Binding thioredoxin with a minibinder

How can a small protein grip a surface made largely of loops, where exposed backbone lies among nonpolar side chains and a few charges? It has to cover the nonpolar groups while finding partners for any polar ones it buries. That is the problem posed by this site on thioredoxin from Bacillales, approached here with a 79-residue minibinder.

Target sequence: MTIYHATDATFHKELQGEGLTVVNFWAPWCGPCRMFAPILEAYDATGSHDVKLIKVNVDENADTASQFGIMGIPATILFKNGEAVDKKVGVMSLEGLKQFVSQHQ

Starting binder: QNPEPYGVARRFRPPDPRSREVVDFEVYSDSERDIERVIEEVERLERRARTAEEFAREALAIARRYGLPTNVRVRIEPR

Computed backbone of the complex, before any changes:
């Protein structure tokens, strides 16, 4: 399983398709993002239900961040079949992330 | 495993386009509601603050009113 790193140029293509996609917005200067990164890695390692994981660096990809009104990071948006269905701002525990996704499966 | 504290970060850029200063603001809480309230106040501050110093001072005061751990840094953003 692989966490994809999308850019302003590739984001639309990375969202295409059926199923659930978790998109995490982050930046290198963000302390809470560093806390969340291993949680996202753990979720990827234990999740196998065809959930695609995408990370977007907001410093490098401002247009994508602006498109979704990202006000604070880390921010996590859940897409179902290419459409945003839920959003959470701030660090989540691994169990919190699992629940966040499972509510829309 | 026990629930972990919510943490969120924001970056303030002063409205003066010649300024290269930014302020990184981080706040942590085990209360999602307190995080939401602080972020709402910080968003209002972002709309009125004119300088990095003003934002840093007032953002710190907001976090302190809620009694929340915070980290506030003024930085020079490279071009």
């Amino acid at each position: 399983m692989t966490i994809y790193h999308a850019t302003d140029a590739t984001f639309h293509k990375e969202l295409q398709g059926e199923g659930l996609t978790v998109v995490n917005f982050w930046a290198p200067w963000c302390g809470p993002c560093r806390m969340f990164a291993p949680i996202l890695e753990a979720y990827d390692a234990t999740g196998s239900h065809d959930v695609k994981l995408i990370k977007v660096n907001v410093d490098e990809n401002a247009d994508t961040a602006s498109q979704f009104g990202i006000m604070g990071i880390p921010a996590t948006i859940l897409f179902k079949n290419g459409e945003a269905v839920d959003k959470k701002v701030g660090v989540m525990s691994l169990e919190g992330l699992k629940q966040f996704v499972s509510q829309h499966q | 495993q026990n629930p972990e504290p919510y943490g969120v970060a924001r970056r303030f850029r002063p409205p003066d386009p010649r300024s290269r200063e930014v302020v990184d603001f981080e706040v942590y809480s085990d209360s999602e509601r307190d995080i939401e309230r602080v972020i709402e106040e910080v968003e209002r501050l972002e709309r009125r603050a004119r300088t990095a110093e003003e934002f840093a001072r007032e953002a710190l005061a907001i976090a302190r009113r809620y009694g929340l751990p915070t980290n506030v840094r003024v930085r020079i953003e490279p071009r």

All structures and binding effects described here are predictions, and none is an experimental result. Each design is built from and compared with the baseline, the best design so far.

Problem. Binder loop residue E4 grazes target I39 and S93, while E46, in the first helix, has no steady partner. What do E4→G and E46→M do together?

Solution. Predicted binding is much stronger, and this design becomes the baseline. G4 only brushes target M35, and M46 target M71. Elsewhere, binder A9 gains packing on target W29, binder E36 forms a salt bridge with target K88, and binder V8 trades target V89 for G90. The binder may settle differently, but neither substitution can be credited alone.

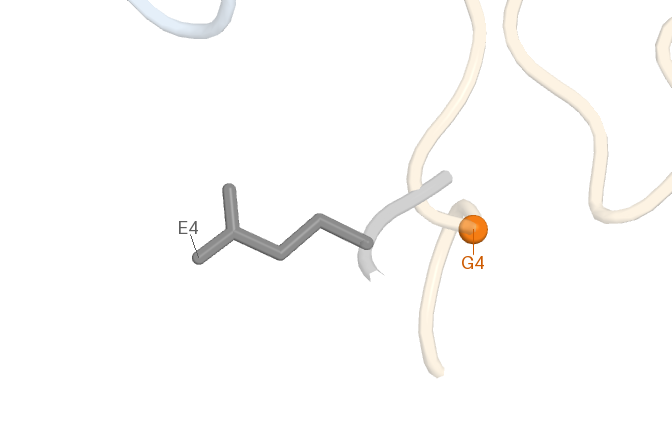
E4→G with the old binder overlaid on the new pose, old side chain gray and new residue orange; target residues, otherwise blue, are too distant to draw. Here and below, any dashes link polar atoms that lie close in one sampled model; only those that persist from model to model count as bonds in the text.

Problem. In the binder's second strand, E26 hydrogen-bonds to the backbone of target G31 and rests against P32. How does E26→A fare?

Solution. The calculation disfavors it. Alanine still touches target P32 but loses the hydrogen bond, and contacts elsewhere with target W29, K88 and M71 disappear, suggesting a disturbance beyond this position.

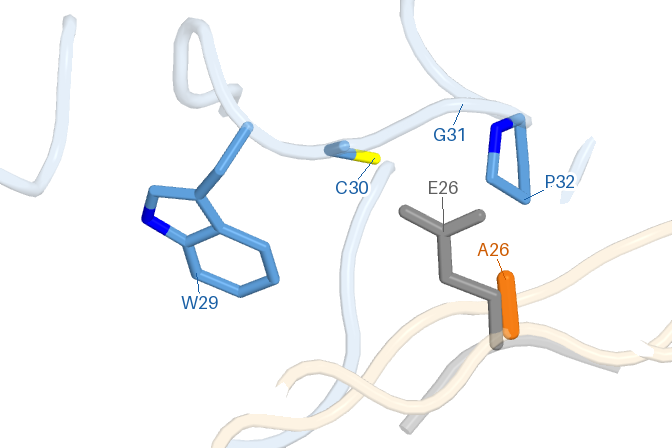
E26→A beside target W29, C30, G31 and P32.

Problem. Binder I39, in the first helix, packs against target V89. What follows from I39→M?

Solution. Predicted binding is weaker, so isoleucine stays. Methionine finds no lasting contact, perhaps because its flexible chain holds its place less well than a branched one.

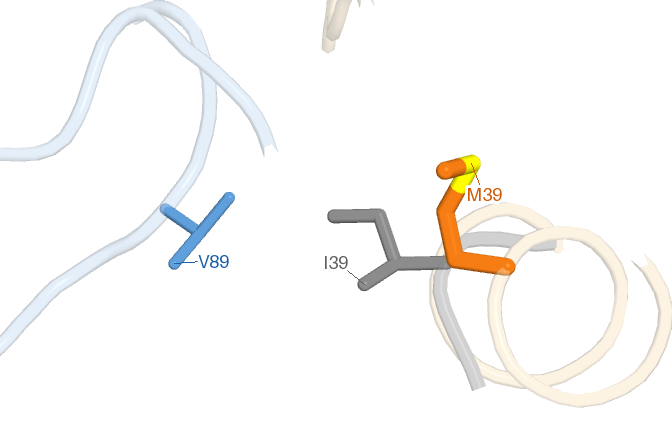
I39→M beside target V89.

Problem. Binder E26 meets target P32 and the backbone of G31. What is the effect of E26→H?

Solution. The design ranks far worse and is dropped. No reliable bound arrangement emerges, so contacts cannot explain the result.

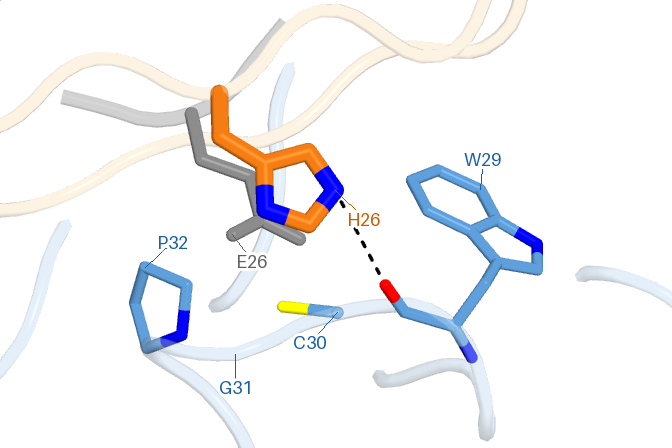
E26→H with target W29, C30, G31 and P32.

Problem. Binder R11, in the first strand, lies against target W29, and binder I39 against target V89. How does R11→E combined with I39→M rank?

Solution. It ranks worse, leaving the baseline unchanged. E11 still touches target W29 but brings a negative charge near target D59, while M39 again lacks a steady partner. Repulsion is plausible, though I39→M is already disfavored alone.

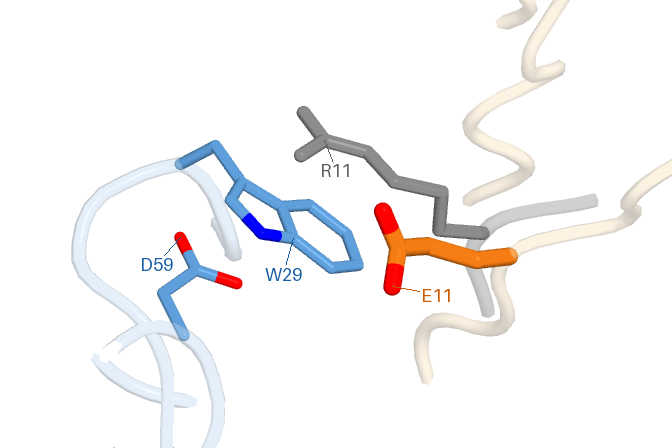
R11→E beside target W29 and D59.

Problem. In the binder's first helix, E36 forms a salt bridge with target K88. What happens with E36→D?

Solution. The calculation favors it, and D36 joins the baseline. The salt bridge persists, so the contacts offer no clear explanation. Aspartate, one carbon shorter, may give up less freedom of motion to make the same pairing.

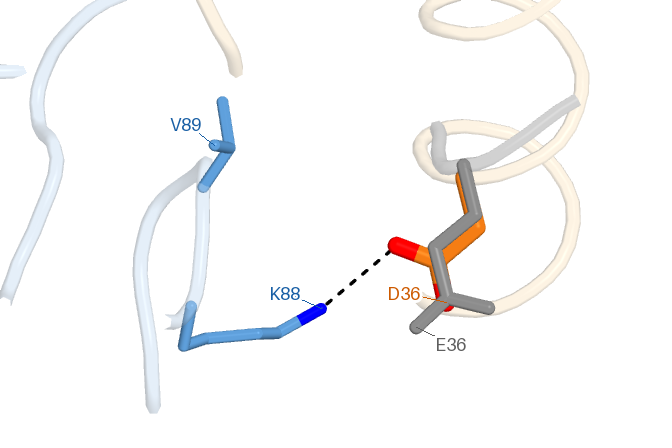
E36→D beside target K88 and V89.

Problem. Binder R10, in the first strand, packs against target M71 and hydrogen-bonds to its backbone. How does R10→F compare?

Solution. It is predicted to boost binding greatly and is carried forward. Phenylalanine gives up the hydrogen bond but covers both target M71 and G72. A flat, nonpolar ring probably suits the methionine and the backbone that glycine leaves exposed.

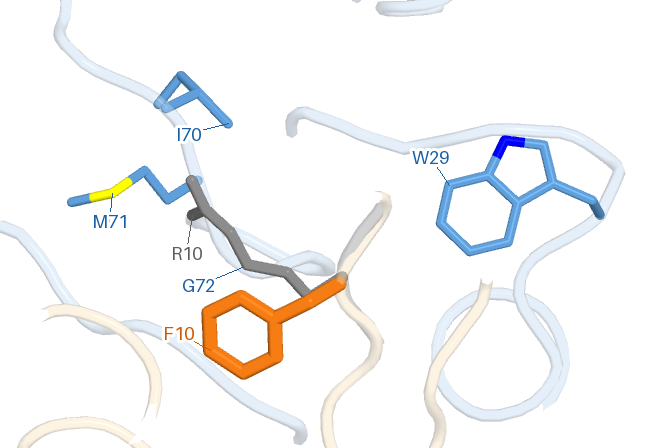
R10→F with target W29, I70, M71 and G72.

Problem. Binder V8, also in the first strand, sits against target G72 and G90. What does V8→Y do?

Solution. Predicted binding is weaker, and valine stays. Tyrosine hydrogen-bonds to the backbone of target G72 and touches G72, I73, P74, V89 and G90. However, binder F10 loses its packing on target M71 and G72, so the bulky ring seems to gain contacts at a neighbor's expense.

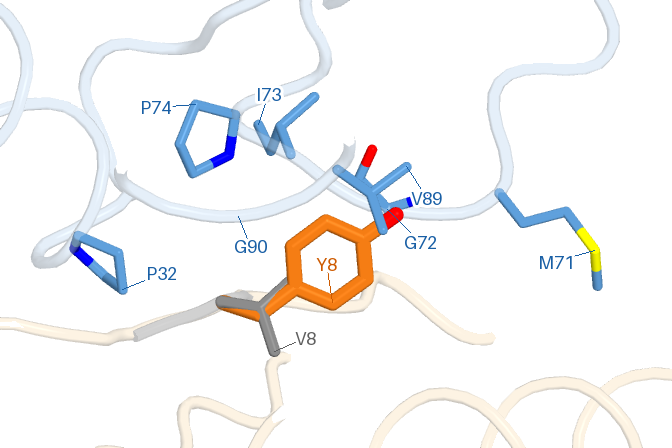
V8→Y among target G72, I73, P74, V89 and G90.

Problem. With binder V8 still against target G72 and G90, how does V8→I fare?

Solution. It ranks about the same and is not adopted. Isoleucine contacts target G72, I73 and V89. Like valine, it branches at the beta carbon, a shape that suits strands and may preserve the local fit.

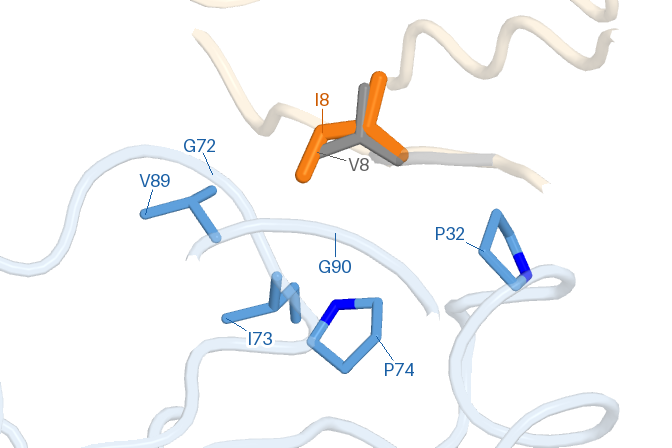
V8→I among target G72, I73, V89 and G90.

Problem. Binder F10 covers target M71 and G72. What comes of F10→W?

Solution. Predicted binding is essentially unchanged, so F10 remains. Tryptophan covers the same pair, and binder E43 gains a hydrogen bond to the backbone of target G72. Either aromatic side chain appears sufficient.

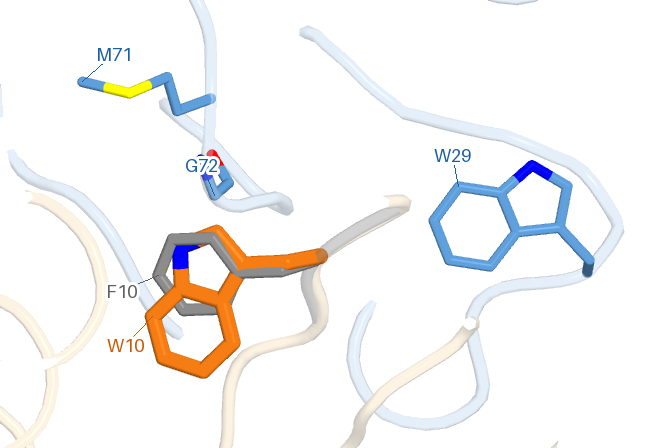
F10→W with target W29, M71 and G72.

Problem. Binder D24, in the second strand, leans on target W29. Where does D24→E rank?

Solution. It is about level with the baseline, which keeps D24. Glutamate also touches target W29, and its extra length apparently adds little.

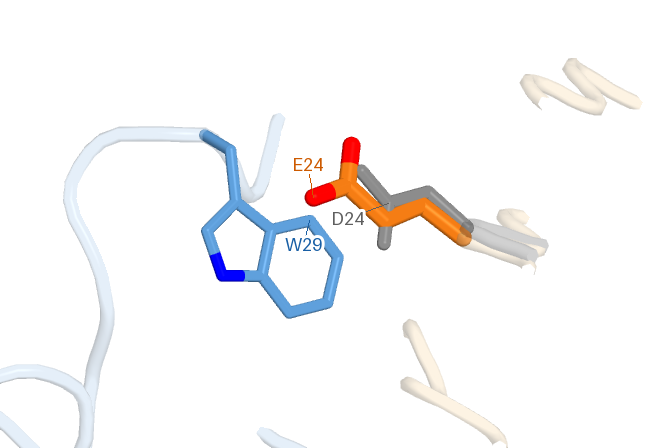
D24→E beside target W29.

Problem. Binder G7, in the first strand, shares a backbone hydrogen bond with target V91, and binder E32, in the first helix, forms a salt bridge with target K88. What do G7→E and E32→L do together?

Solution. The pair is predicted to diminish binding and is set aside. E7 keeps the backbone bond and packs against target P32 and M35, while binder Y28 loses both of those contacts. L32 merely grazes target K88. Binder D24 also leaves target W29, although binder R47 reaches target M71. Crowding of Y28 or the missing salt bridge could be responsible.

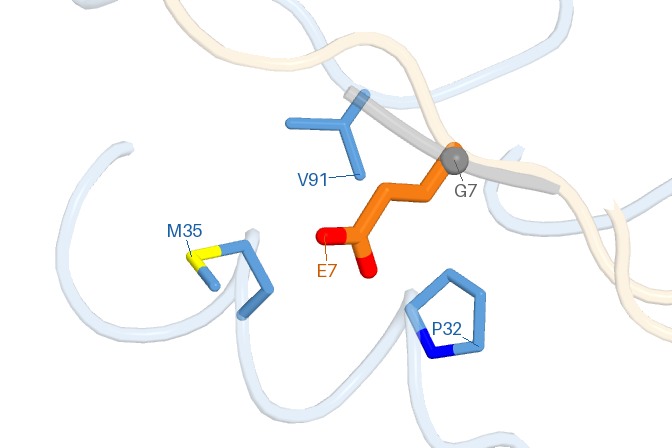
G7→E with target P32, M35 and V91.

Problem. In the binder's first strand, Y6 lightly touches target M35, V91 and S93, and V8 meets target G72 and G90. How does Y6→T with V8→L fare?

Solution. This design is disfavored by the calculation, and the baseline stands. T6 hydrogen-bonds to the backbone of target V91, but L8 only skims its surroundings. Leucine's lack of beta branching may matter, though the two substitutions are not tested separately.

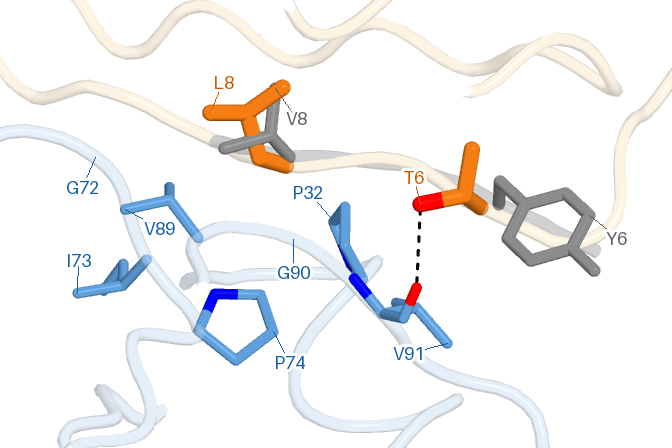
Y6→T and V8→L with target G72, I73, V89, G90 and V91.

Problem. Binder V8 presents a nonpolar side chain to target G72 and G90. What is the effect of V8→T?

Solution. The calculation shows no real preference, so valine is retained. Threonine exchanges that packing for a hydrogen bond to the backbone of target I73. Its similar shape again suggests that beta branching matters here.

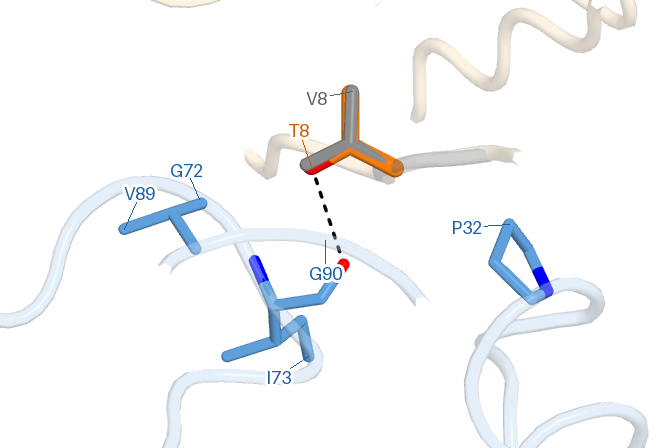
V8→T among target P32, G72, I73, V89 and G90.

Problem. Binder E26 still bonds to the backbone of target G31 and touches P32. How does E26→S compare?

Solution. Predicted binding is about the same, and E26 stays. Serine keeps only the contact with target P32, so the hydrogen bond seems dispensable. Alanine makes that same contact yet ranks worse, against an earlier baseline. Serine's polarity may help, but the contacts here do not settle it.

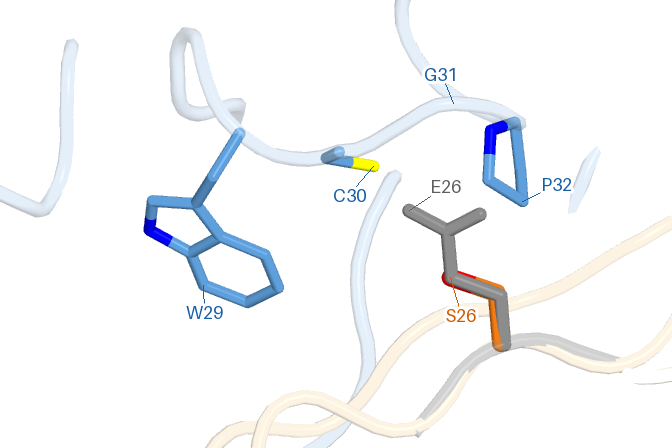
E26→S beside target W29, C30, G31 and P32.

Problem. Binder R11 packs against target W29 and, in this baseline, forms a salt bridge with target D59. Binder R73, in the third strand, hydrogen-bonds to the backbone of target W29. What follows from R11→Q with R73→L?

Solution. The ranking hardly moves, and neither substitution is kept. Q11 retains the packing without the salt bridge, and L73 has no steady partner. The lost polar contacts may be worth little because water competes for them.

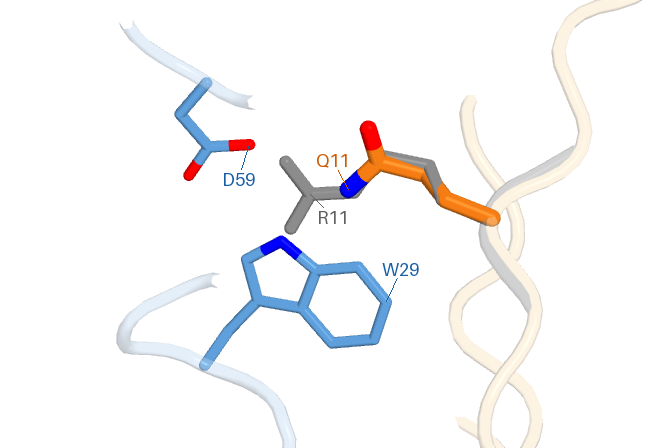
R11→Q beside target W29 and D59.

The best design overall carries E4→G, R10→F, E36→D and E46→M. Its interface is modelled with confidence, and its predicted binding is far stronger than that of the start.

Final binder: QNPGPYGVAFRFRPPDPRSREVVDFEVYSDSERDIDRVIEEVERLMRRARTAEEFAREALAIARRYGLPTNVRVRIEPR

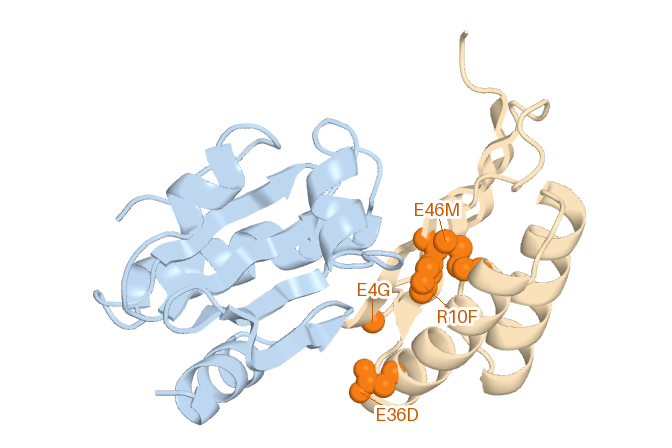
The final complex, with the target pale blue, the binder pale orange and side chains that differ from the start as orange spheres.

The predictions favor a binder whose first strand pairs with the target's backbone, G7 with target V91 and A9 with target I73. On that strand they favor an aromatic side chain at position 10, over target M71 and G72, and a beta-branched one at position 8. In the binder's helix, they prefer isoleucine to methionine at 39, against target V89, and aspartate to glutamate at 36, which joins E32 in pairing with target K88. Binder Y28 covers target P32 and M35, and binder M46 ends up against target M71, though M46 is supported only jointly with G4.

Binder position 24 accepts either acid, position 26 accepts glutamate or serine, and the arginines at 11 and 73 appear replaceable. The calculations argue against tyrosine at 8, methionine at 39, and alanine or especially histidine at 26. More tentatively, since these come from paired substitutions, they discourage leucine at 8, a large side chain at 7, an acid near target D59 and loss of the charge at 32.